# Editing a nanobody against a RusA family endodeoxyribonuclease

The target was the RusA family crossover junction endodeoxyribonuclease from Roseomonas, possibly a single domain of it.

Target sequence: MDGSADITLVLPEPPSANRLFREISIAGKPRRVRTSEYNRWREAATAAVAQQSAADRIEGTYRLRLTVPKQRQRDLSNNIKATEDLLQLAGVVKNDLACELITVRRDLSREPGHLLVELWAS

Starting nanobody, numbered sequentially along the chain: QVQLVESGGGLVQAGGSLRLSCAASGFTEDINVTYWYRQAPGKEREWVAAILWSTGGTEYADSVKGRFTISRDNAKNTVYLQMNSLKPEDTAVYYCYVPQGGKYWGQGTQVTVSA

Modelled complex:
């Protein structure tokens, strides 16, 4: 990926992947539901997208780069699924099936607590 | 076919109130998120408020926090924006936006706030 991104976002870091869902029982059957922490993050991140992109959207296939700050006890890939799902929810992309490439890198010079999210139409 | 229809705009004096509505129809799935945006002449469109339908969670642009309230009525598939303590800088065309299944915008409703 070279050149300027078509869409650039700075989003709050999602909860760790193991804190996105919890299991509950409905009529004796297990169900996965979003944790309140994940729901609060979804609200904040949706607002951040709306503030930063003014409803910019990639309609077709796209490539995604995530730049994460220094993080304690998180794999580099930990933030991918929540971020993809958020981009779809907030209307930046049509769906995550259109994603052709994901690159994730750590940048120790970036402020803790936020991700840089860059998208290119492809 | 999907439609979003805004209503409730008008002319008010500074300090006044208006309530905007965004009625949605024709969506095949439950709506996940609805945004309000506004655009003043010669300016770029700016985000005002958002509501996530699943939780009822709301977020606001700093310029409107404490003055505007977004809410929903699930039975009517309608989102509201209650605008209090209006200022001349709130003058704009207000749009609701649902990004689900495509870019669905309403036609816009004009809000004009006189000094």
């Amino acid at each position: 990926m070279d050149g300027s991104a078509d869409i650039t976002l700075v989003l709050p870091e999602p909860p760790s992947a193991n804190r996105l869902f919890r299991e509950i029982s409905i009529a004796g059957k297990p169900r996965r539901v979003r944790t309140s922490e994940y729901n609060r993050w979804r609200e904040a991140a949706t607002a951040a997208v709306a503030q930063q992109s003014a409803a910019d959207r990639i309609e077709g296939t796209y490539r995604l780069r995530l730049t994460v700050p220094k993080q304690r006890q998180r794999d580099l890939s930990n933030n991918i699924k929540a971020t993809e799902d958020l981009l779809q929810l907030a209307g930046v992309v049509k769906n995550d099936l259109a994603c052709e490439l994901i690159t994730v890198r750590r940048d120790l010079s970036r402020e803790p607590g936020h991700l840089l999210v860059e998208l290119w139409a492809s | 076919q999907v439609q979003l229809v805004e209503s409730g705009g008008g002319l008010v004096q500074a300090g006044g109130s208006l309530r905007l509505s965004c009625a949605a129809s024709g969506f095949t799935e439950d709506i996940n998120v609805t945004y309000w945006y506004r655009q003043a002449p010669g300016k770029e469109r700016e985000w005002v408020a958002a509501i996530l339908w699943s939780t009822g969670g709301t977020e606001y642009a700093d310029s409107v926090k404490g003055r505007f309230t977004i809410s929903r009525d699930n039975a009517k598939n309608t989102v509201y924006l209650q605008m209090n303590s209006l200022k001349p800088e709130d003058t704009a065309v207000y749009y609701c936006y649902v990004p689900q299944g495509g870019k669905y915008w309403g036609q816009g409703t004009q809000v004009t706030v006189s000094a």

The structures and binding effects described here, however plausible, were computed and not measured.

Variant 1. Y35L in CDR1 and L52M in CDR2 were together predicted to impair binding severely. In the starting binder, Y35 lay against target T46 and A50 and hydrogen-bonded to the backbone of A90, while L52 rested on target R42, E43 and T46. The variant could not be placed reliably on the target. Leucine lacks tyrosine's reach and hydroxyl, a plausible cost, although the methionine may also have contributed.

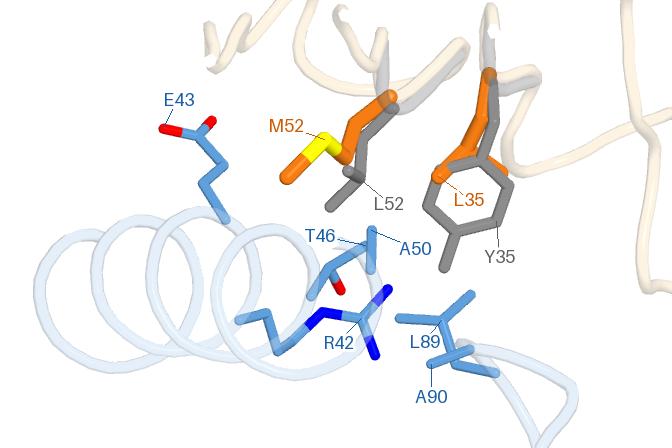
Y35L and L52M overlaid on the earlier pose, with old side chains gray, new ones orange and target residues, including R42, T46 and A90, blue. Each close-up shows one of several predicted models, with close polar atoms joined by dashes; a bond that most other predictions lack is treated as absent in the text.

Variant 2. With S54A and G57E in CDR2, the modelled interface deteriorated sharply. Binder S54 had only grazed target R34 and R42, and binder G57 had grazed target E43. No dependable pose emerged afterwards. A glutamate so near E43 might have been repelled, but that explanation remained an inference.

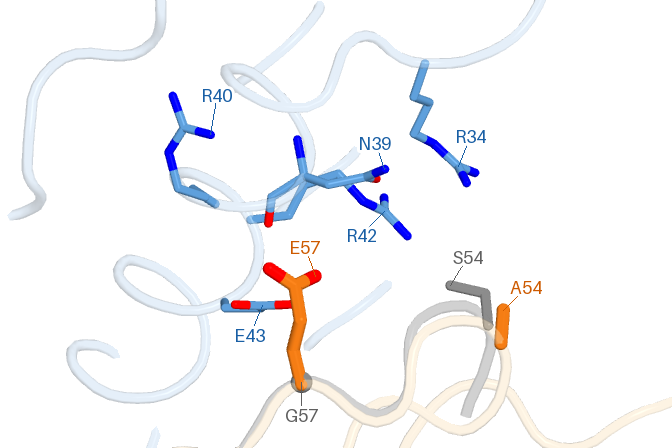
S54A and G57E superimposed on the earlier pose, near target R34, R42 and E43.

Variant 3. The pair E29D in CDR1 and K103Y in CDR3 was predicted to improve binding. Binder position 29 made no lasting contact in either form. K103 had leaned on target R57; the tyrosine kept that contact, reached target G91 and hydrogen-bonded to the backbone of V93 and K94. These gains from a ring tipped with a hydroxyl probably outweighed the loss of a backbone hydrogen bond from binder P99 to target R57. Both edits were carried forward.

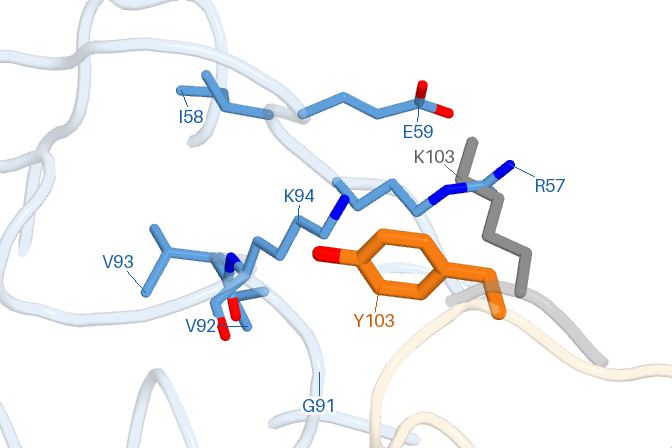
K103Y beside target R57, G91, V93 and K94.

Variant 4. Adding N32L in CDR1 and T55S in CDR2 to the best design so far made the modelled interface deteriorate greatly. Binder N32 had touched target L89, whereas the leucine met target T46. The serine kept T55's hydrogen bond to target E43 but lost its contact with N39. The whole binder shifted: its V33 moved from target L89 to T46, and its Y35 came away from target T46 and A50. New contacts from framework Y37 and W47 to target A54 apparently did not compensate.

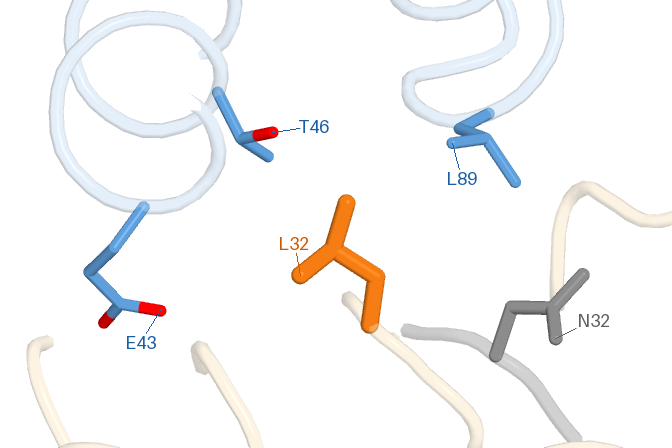
N32L with target E43, T46 and L89.

Variant 5. N32Y in CDR1, combined with L52R in CDR2, was predicted to impair binding heavily. The original residues had sat against target L89 and the R42, E43 and T46 patch, respectively, and the variant found no convincing placement. Both replacements were larger, so crowding was one possible cause, as was repulsion between the new arginine and target R42.

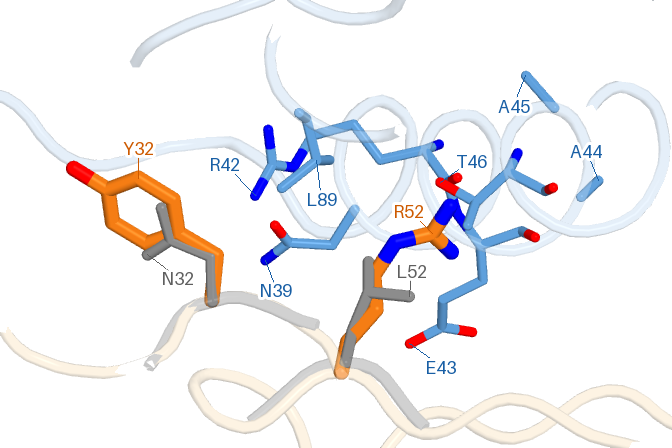
N32Y and L52R laid over the earlier pose, with target R42, E43, T46 and L89.

Variant 6. The edits N32I in CDR1 and Y103F in CDR3 brought a steep deterioration of the modelled interface, and the binder's position became uncertain. Phenylalanine removed the hydroxyl from a residue that had bonded to the target backbone at V93 and K94. Isoleucine replaced a polar amide beside target L89 with a branched hydrocarbon. Because the edits came together, the result did not establish that the hydroxyl was needed.

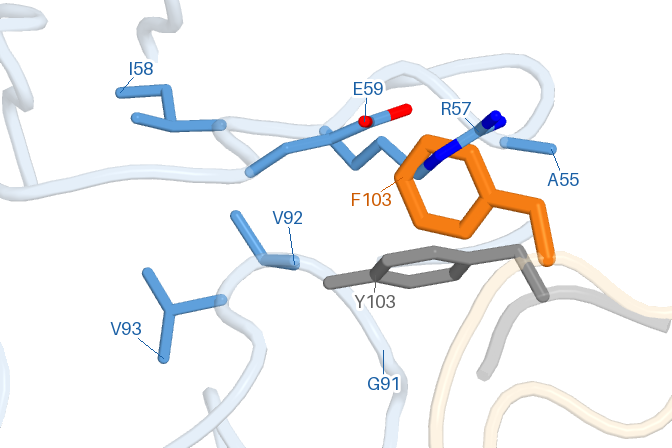
Y103F overlaid on the earlier pose, near target R57, G91 and V93.

Variant 7. V33W in CDR1 and E59Y in CDR2 were predicted to impair binding greatly. Binder V33 had touched target L89, and binder E59 had lain against target E43 and A47. Although the tyrosine removed a negative charge near E43, no reliable pose resulted. The bulk of either aromatic ring may have overwhelmed any electrostatic benefit.

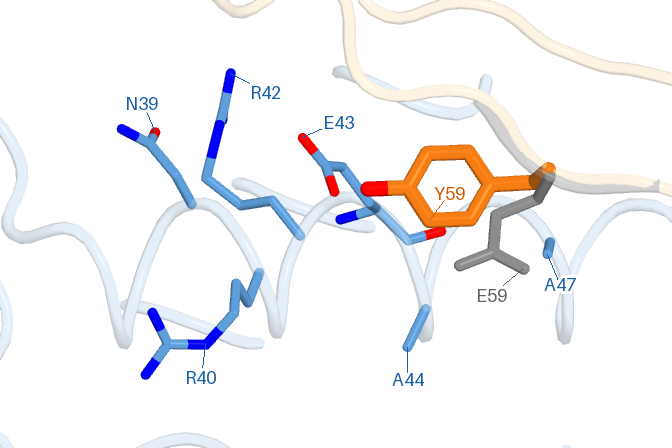
E59Y superimposed on the earlier pose, beside target E43, A44 and A47.

Variant 8. After G57Y in CDR2 and Y103D in CDR3, the modelled interface deteriorated badly, leaving no trustworthy arrangement of the two proteins. Glycine needs little room and permits unusual backbone angles, either of which might have mattered beside target E43. Aspartate, meanwhile, put a short, charged group where the tyrosine had met target R57, G91 and the nearby backbone.

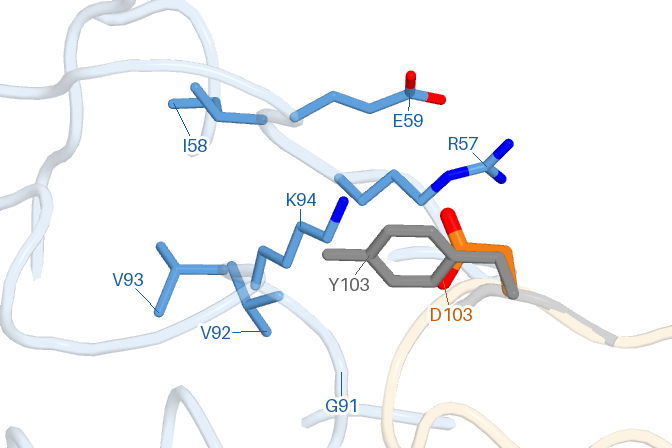
Y103D laid over the earlier pose, with target R57, E59, G91 and K94.

Variant 9. Making W53T and E59M, both in CDR2, improved the modelled interface. Binder position 53 had no persistent contact before or after. Binder E59 had held its negative charge close to target E43; methionine kept the contacts with E43 and A47 and added T46. A flexible, neutral side chain probably suited this helix by covering it without repulsion. Elsewhere, binder S54 gained a hydrogen bond to target R42, while binder L52 and P99 lost touch with target T46 and A90, respectively. Both edits entered the best design so far.

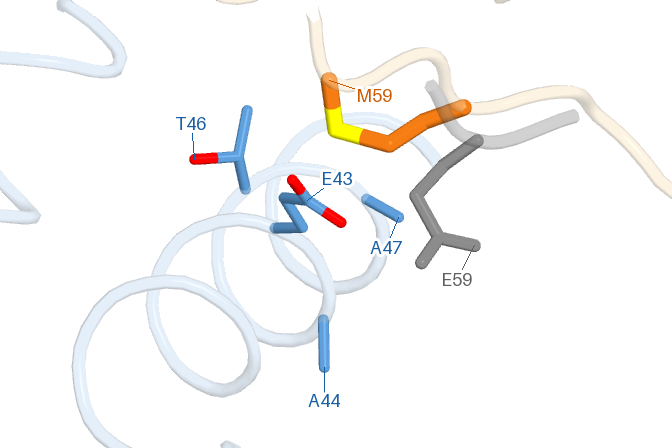
E59M against target E43, T46 and A47.

Variant 10. T55V and G57F in CDR2 were predicted to impair binding by a wide margin. Valine resembles threonine in shape but has no hydroxyl, and it only skimmed target N39 and E43, losing the hydrogen bond to the latter. The phenylalanine settled on E43, and binder Y103 gained a bond to the backbone of target I58. However, binder Y35 left target A50, and binder Y37 and S54 lost their hydrogen bonds to target A55 and R42. Fitting the new ring may have disturbed the wider interface.

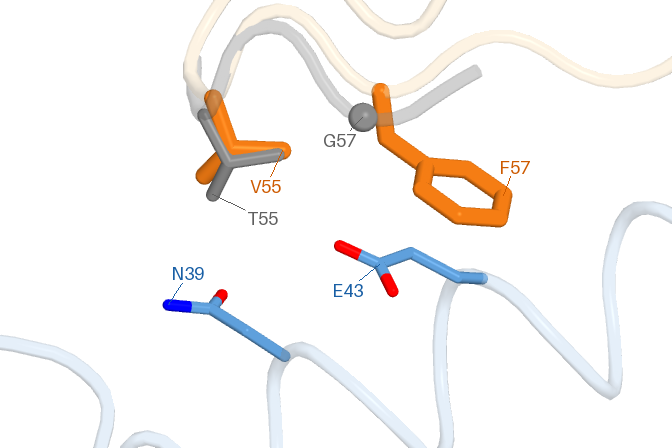
T55V and G57F near target N39 and E43.

Variant 11. With M59E in CDR2 and Y103N in CDR3, the modelled interface deteriorated. The glutamate again sat close to target E43 and gave up target T46, which binder L52 regained. Asparagine touched and hydrogen-bonded to target R57, but lacked the contacts that tyrosine had by then made with target E59, G91 and K94. The result was consistent with renewed charge repulsion, without isolating it.

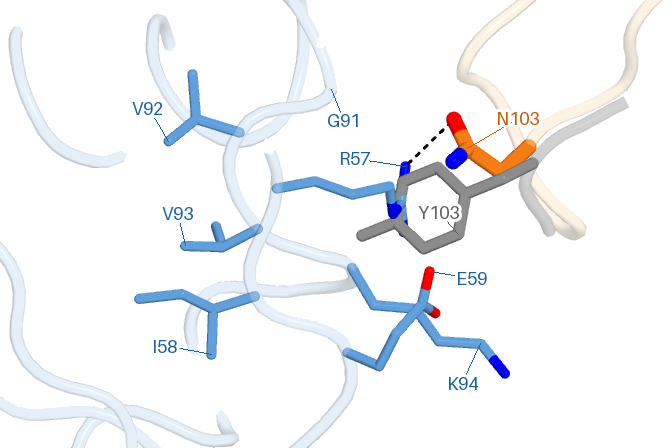
Y103N among target R57, E59, G91 and K94.

Variant 12. Pairing L52R in CDR2 with Y103N in CDR3 was predicted to impair binding drastically. Binder L52 had rested on target R42 and E43, and the variant had no credible pose. Y103N had allowed a defined interface in variant 11, whereas both variants carrying L52R lacked one, which made the arginine the likelier cause.

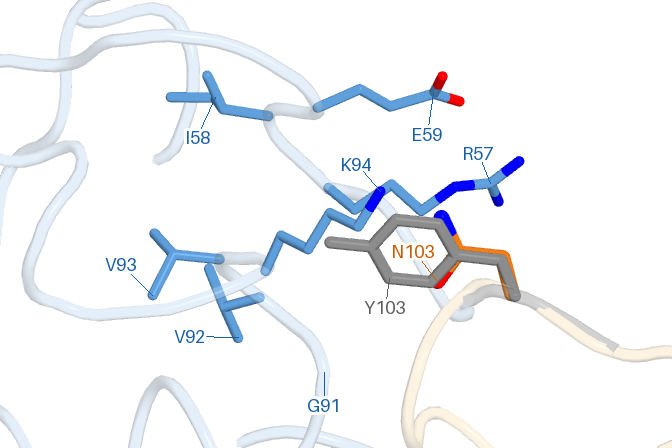
Y103N overlaid on the earlier pose, beside target R57, G91 and K94.

Variant 13. V33I in CDR1 and P99L in CDR3 caused a large deterioration of the modelled interface. Each new residue kept its predecessor's partner, target L89 and G91 respectively, so the local contacts did not explain the outcome. Farther away, binder Y97 moved from target A55 to R57, and binder Y37 and S54 lost their hydrogen bonds to target A55 and R42. Extra bulk, or the loss of proline's rigidity, may have changed how the binder sat.

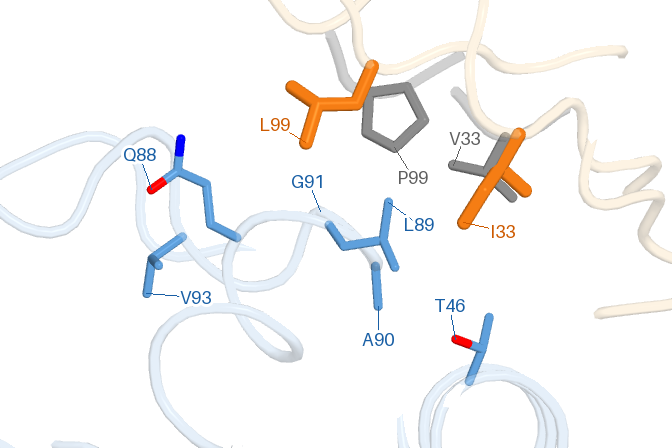
V33I and P99L with target L89, A90 and G91.

Variant 14. For Y35V in CDR1 with S54Y in CDR2, the prediction was severely impaired binding, with no well-defined pose. Valine was probably too short to span target T46 and A50, and its side chain could not hydrogen-bond to A90. The new tyrosine also replaced a small serine that had bonded to target R42. Together with variant 1, this suggested that binder Y35 was hard to replace.

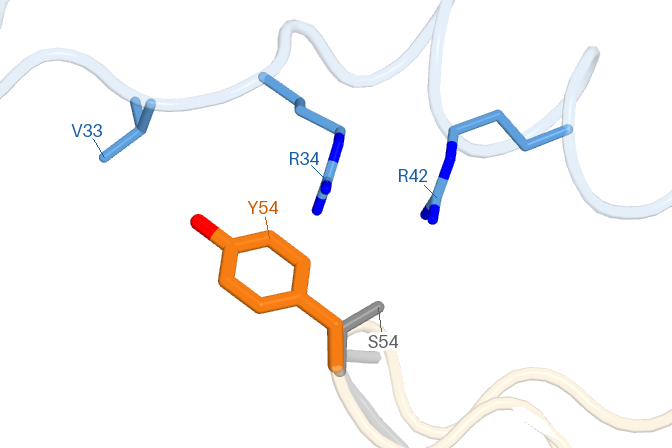
S54Y superimposed on the earlier pose, near target R34 and R42.

Variant 15. S54Q in CDR2 and Y103A in CDR3 were predicted to improve binding. Where serine had hydrogen-bonded to target R42, the longer glutamine reached target R34. Alanine only brushed target R57 and E59, giving up the tyrosine's contacts with target G91 and K94, and binder T55 let go of target N39 and E43. The new bond may have helped, but the contacts did not fully explain the gain. Neither the ring at binder position 103 nor the T55 bond appeared essential in this setting. Both edits were kept.

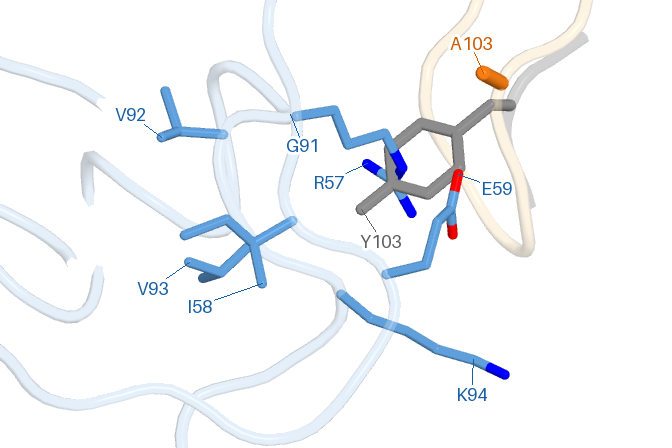
Y103A beside target R57, E59, G91 and K94.

Variant 16. When M59E in CDR2 was combined with P99Y in CDR3, the modelled interface deteriorated. Glutamate once more faced the like charge of target E43 and lost T46. The tyrosine lay against target R57 and G91 but lacked the backbone hydrogen bond to R57 that P99 had regained. Binder N32 and T55 recovered their original contacts, yet binder Y35 lost its hold on target A90 and binder L52 left target R42. Repulsion and displacement could both have contributed.

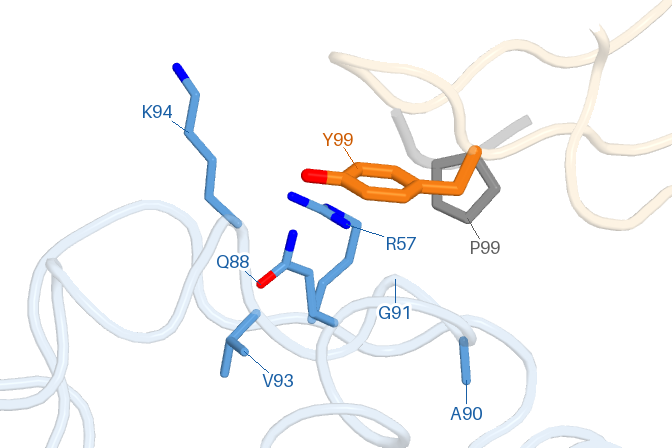
P99Y near target R57, A90 and G91.

Variant 17. Q54D in CDR2 and G102K in CDR3 left predicted binding essentially unchanged. Aspartate replaced the hydrogen bond to target R34 with salt bridges to both R34 and R42, while lysine, like glycine before it, scarcely reached target R57 and E59. Binder G101 gained a backbone bond to target R57, and binder L52 lost contact with target E43. The cost of stripping water from charged groups may have offset the new attraction. Neither edit was kept.

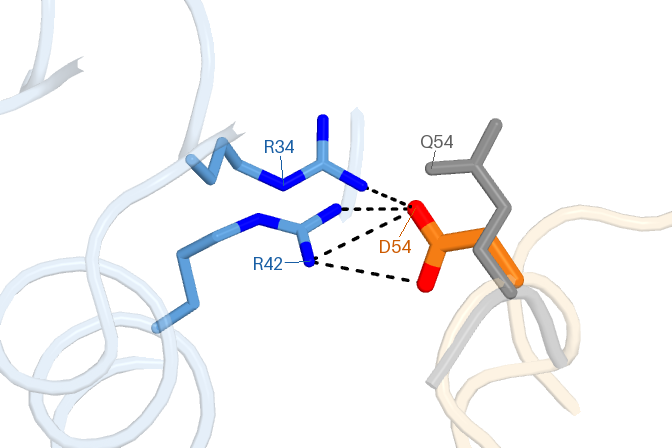
Q54D with target R34 and R42.

The best design overall was variant 15, which differed from the start by E29D, W53T, S54Q, E59M and K103A. Its interface was modelled with confidence, and it was predicted to bind far better than the starting nanobody.

Final sequence: QVQLVESGGGLVQAGGSLRLSCAASGFTDDINVTYWYRQAPGKEREWVAAILTQTGGTMYADSVKGRFTISRDNAKNTVYLQMNSLKPEDTAVYYCYVPQGGAYWGQGTQVTVSA

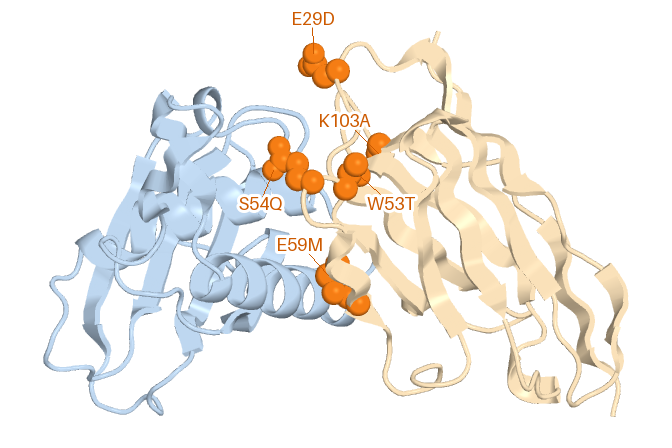
The whole final complex, with the target pale blue, the binder pale orange and side chains that differ from the start as orange spheres.

Against this target, the predictions favored keeping an aromatic core. Binder Y35 covered target T46, A50 and A90, and binder Y37 covered target A54 and A55, each also hydrogen-bonding to the target backbone. Binder W47 lay on target A47, A50 and Q51, while binder Y97 and W105 met target A55. Broad rings probably suited this alanine-rich surface because its small side chains left the backbone accessible.

Around that core, the predictions favored leucine at binder position 52, against target R42, E43 and L89, and neutral methionine at 59, against target E43, T46 and A47. They also favored proline at binder position 99, beside target R57 and G91, and a polar residue at 54 able to engage target R34, with variants bearing glutamine or aspartate faring alike. Binder position 103 could be as small as alanine.

The changes to avoid, according to the predictions, were shortening binder Y35, placing negative charge near target E43, putting arginine at binder position 52, and enlarging binder positions 32, 33, 57 or 99. Since every edit came with a partner, each of these preferences remained an inference. Taken together, they favored new contacts at the edge of the interface only when the aromatic core stayed seated.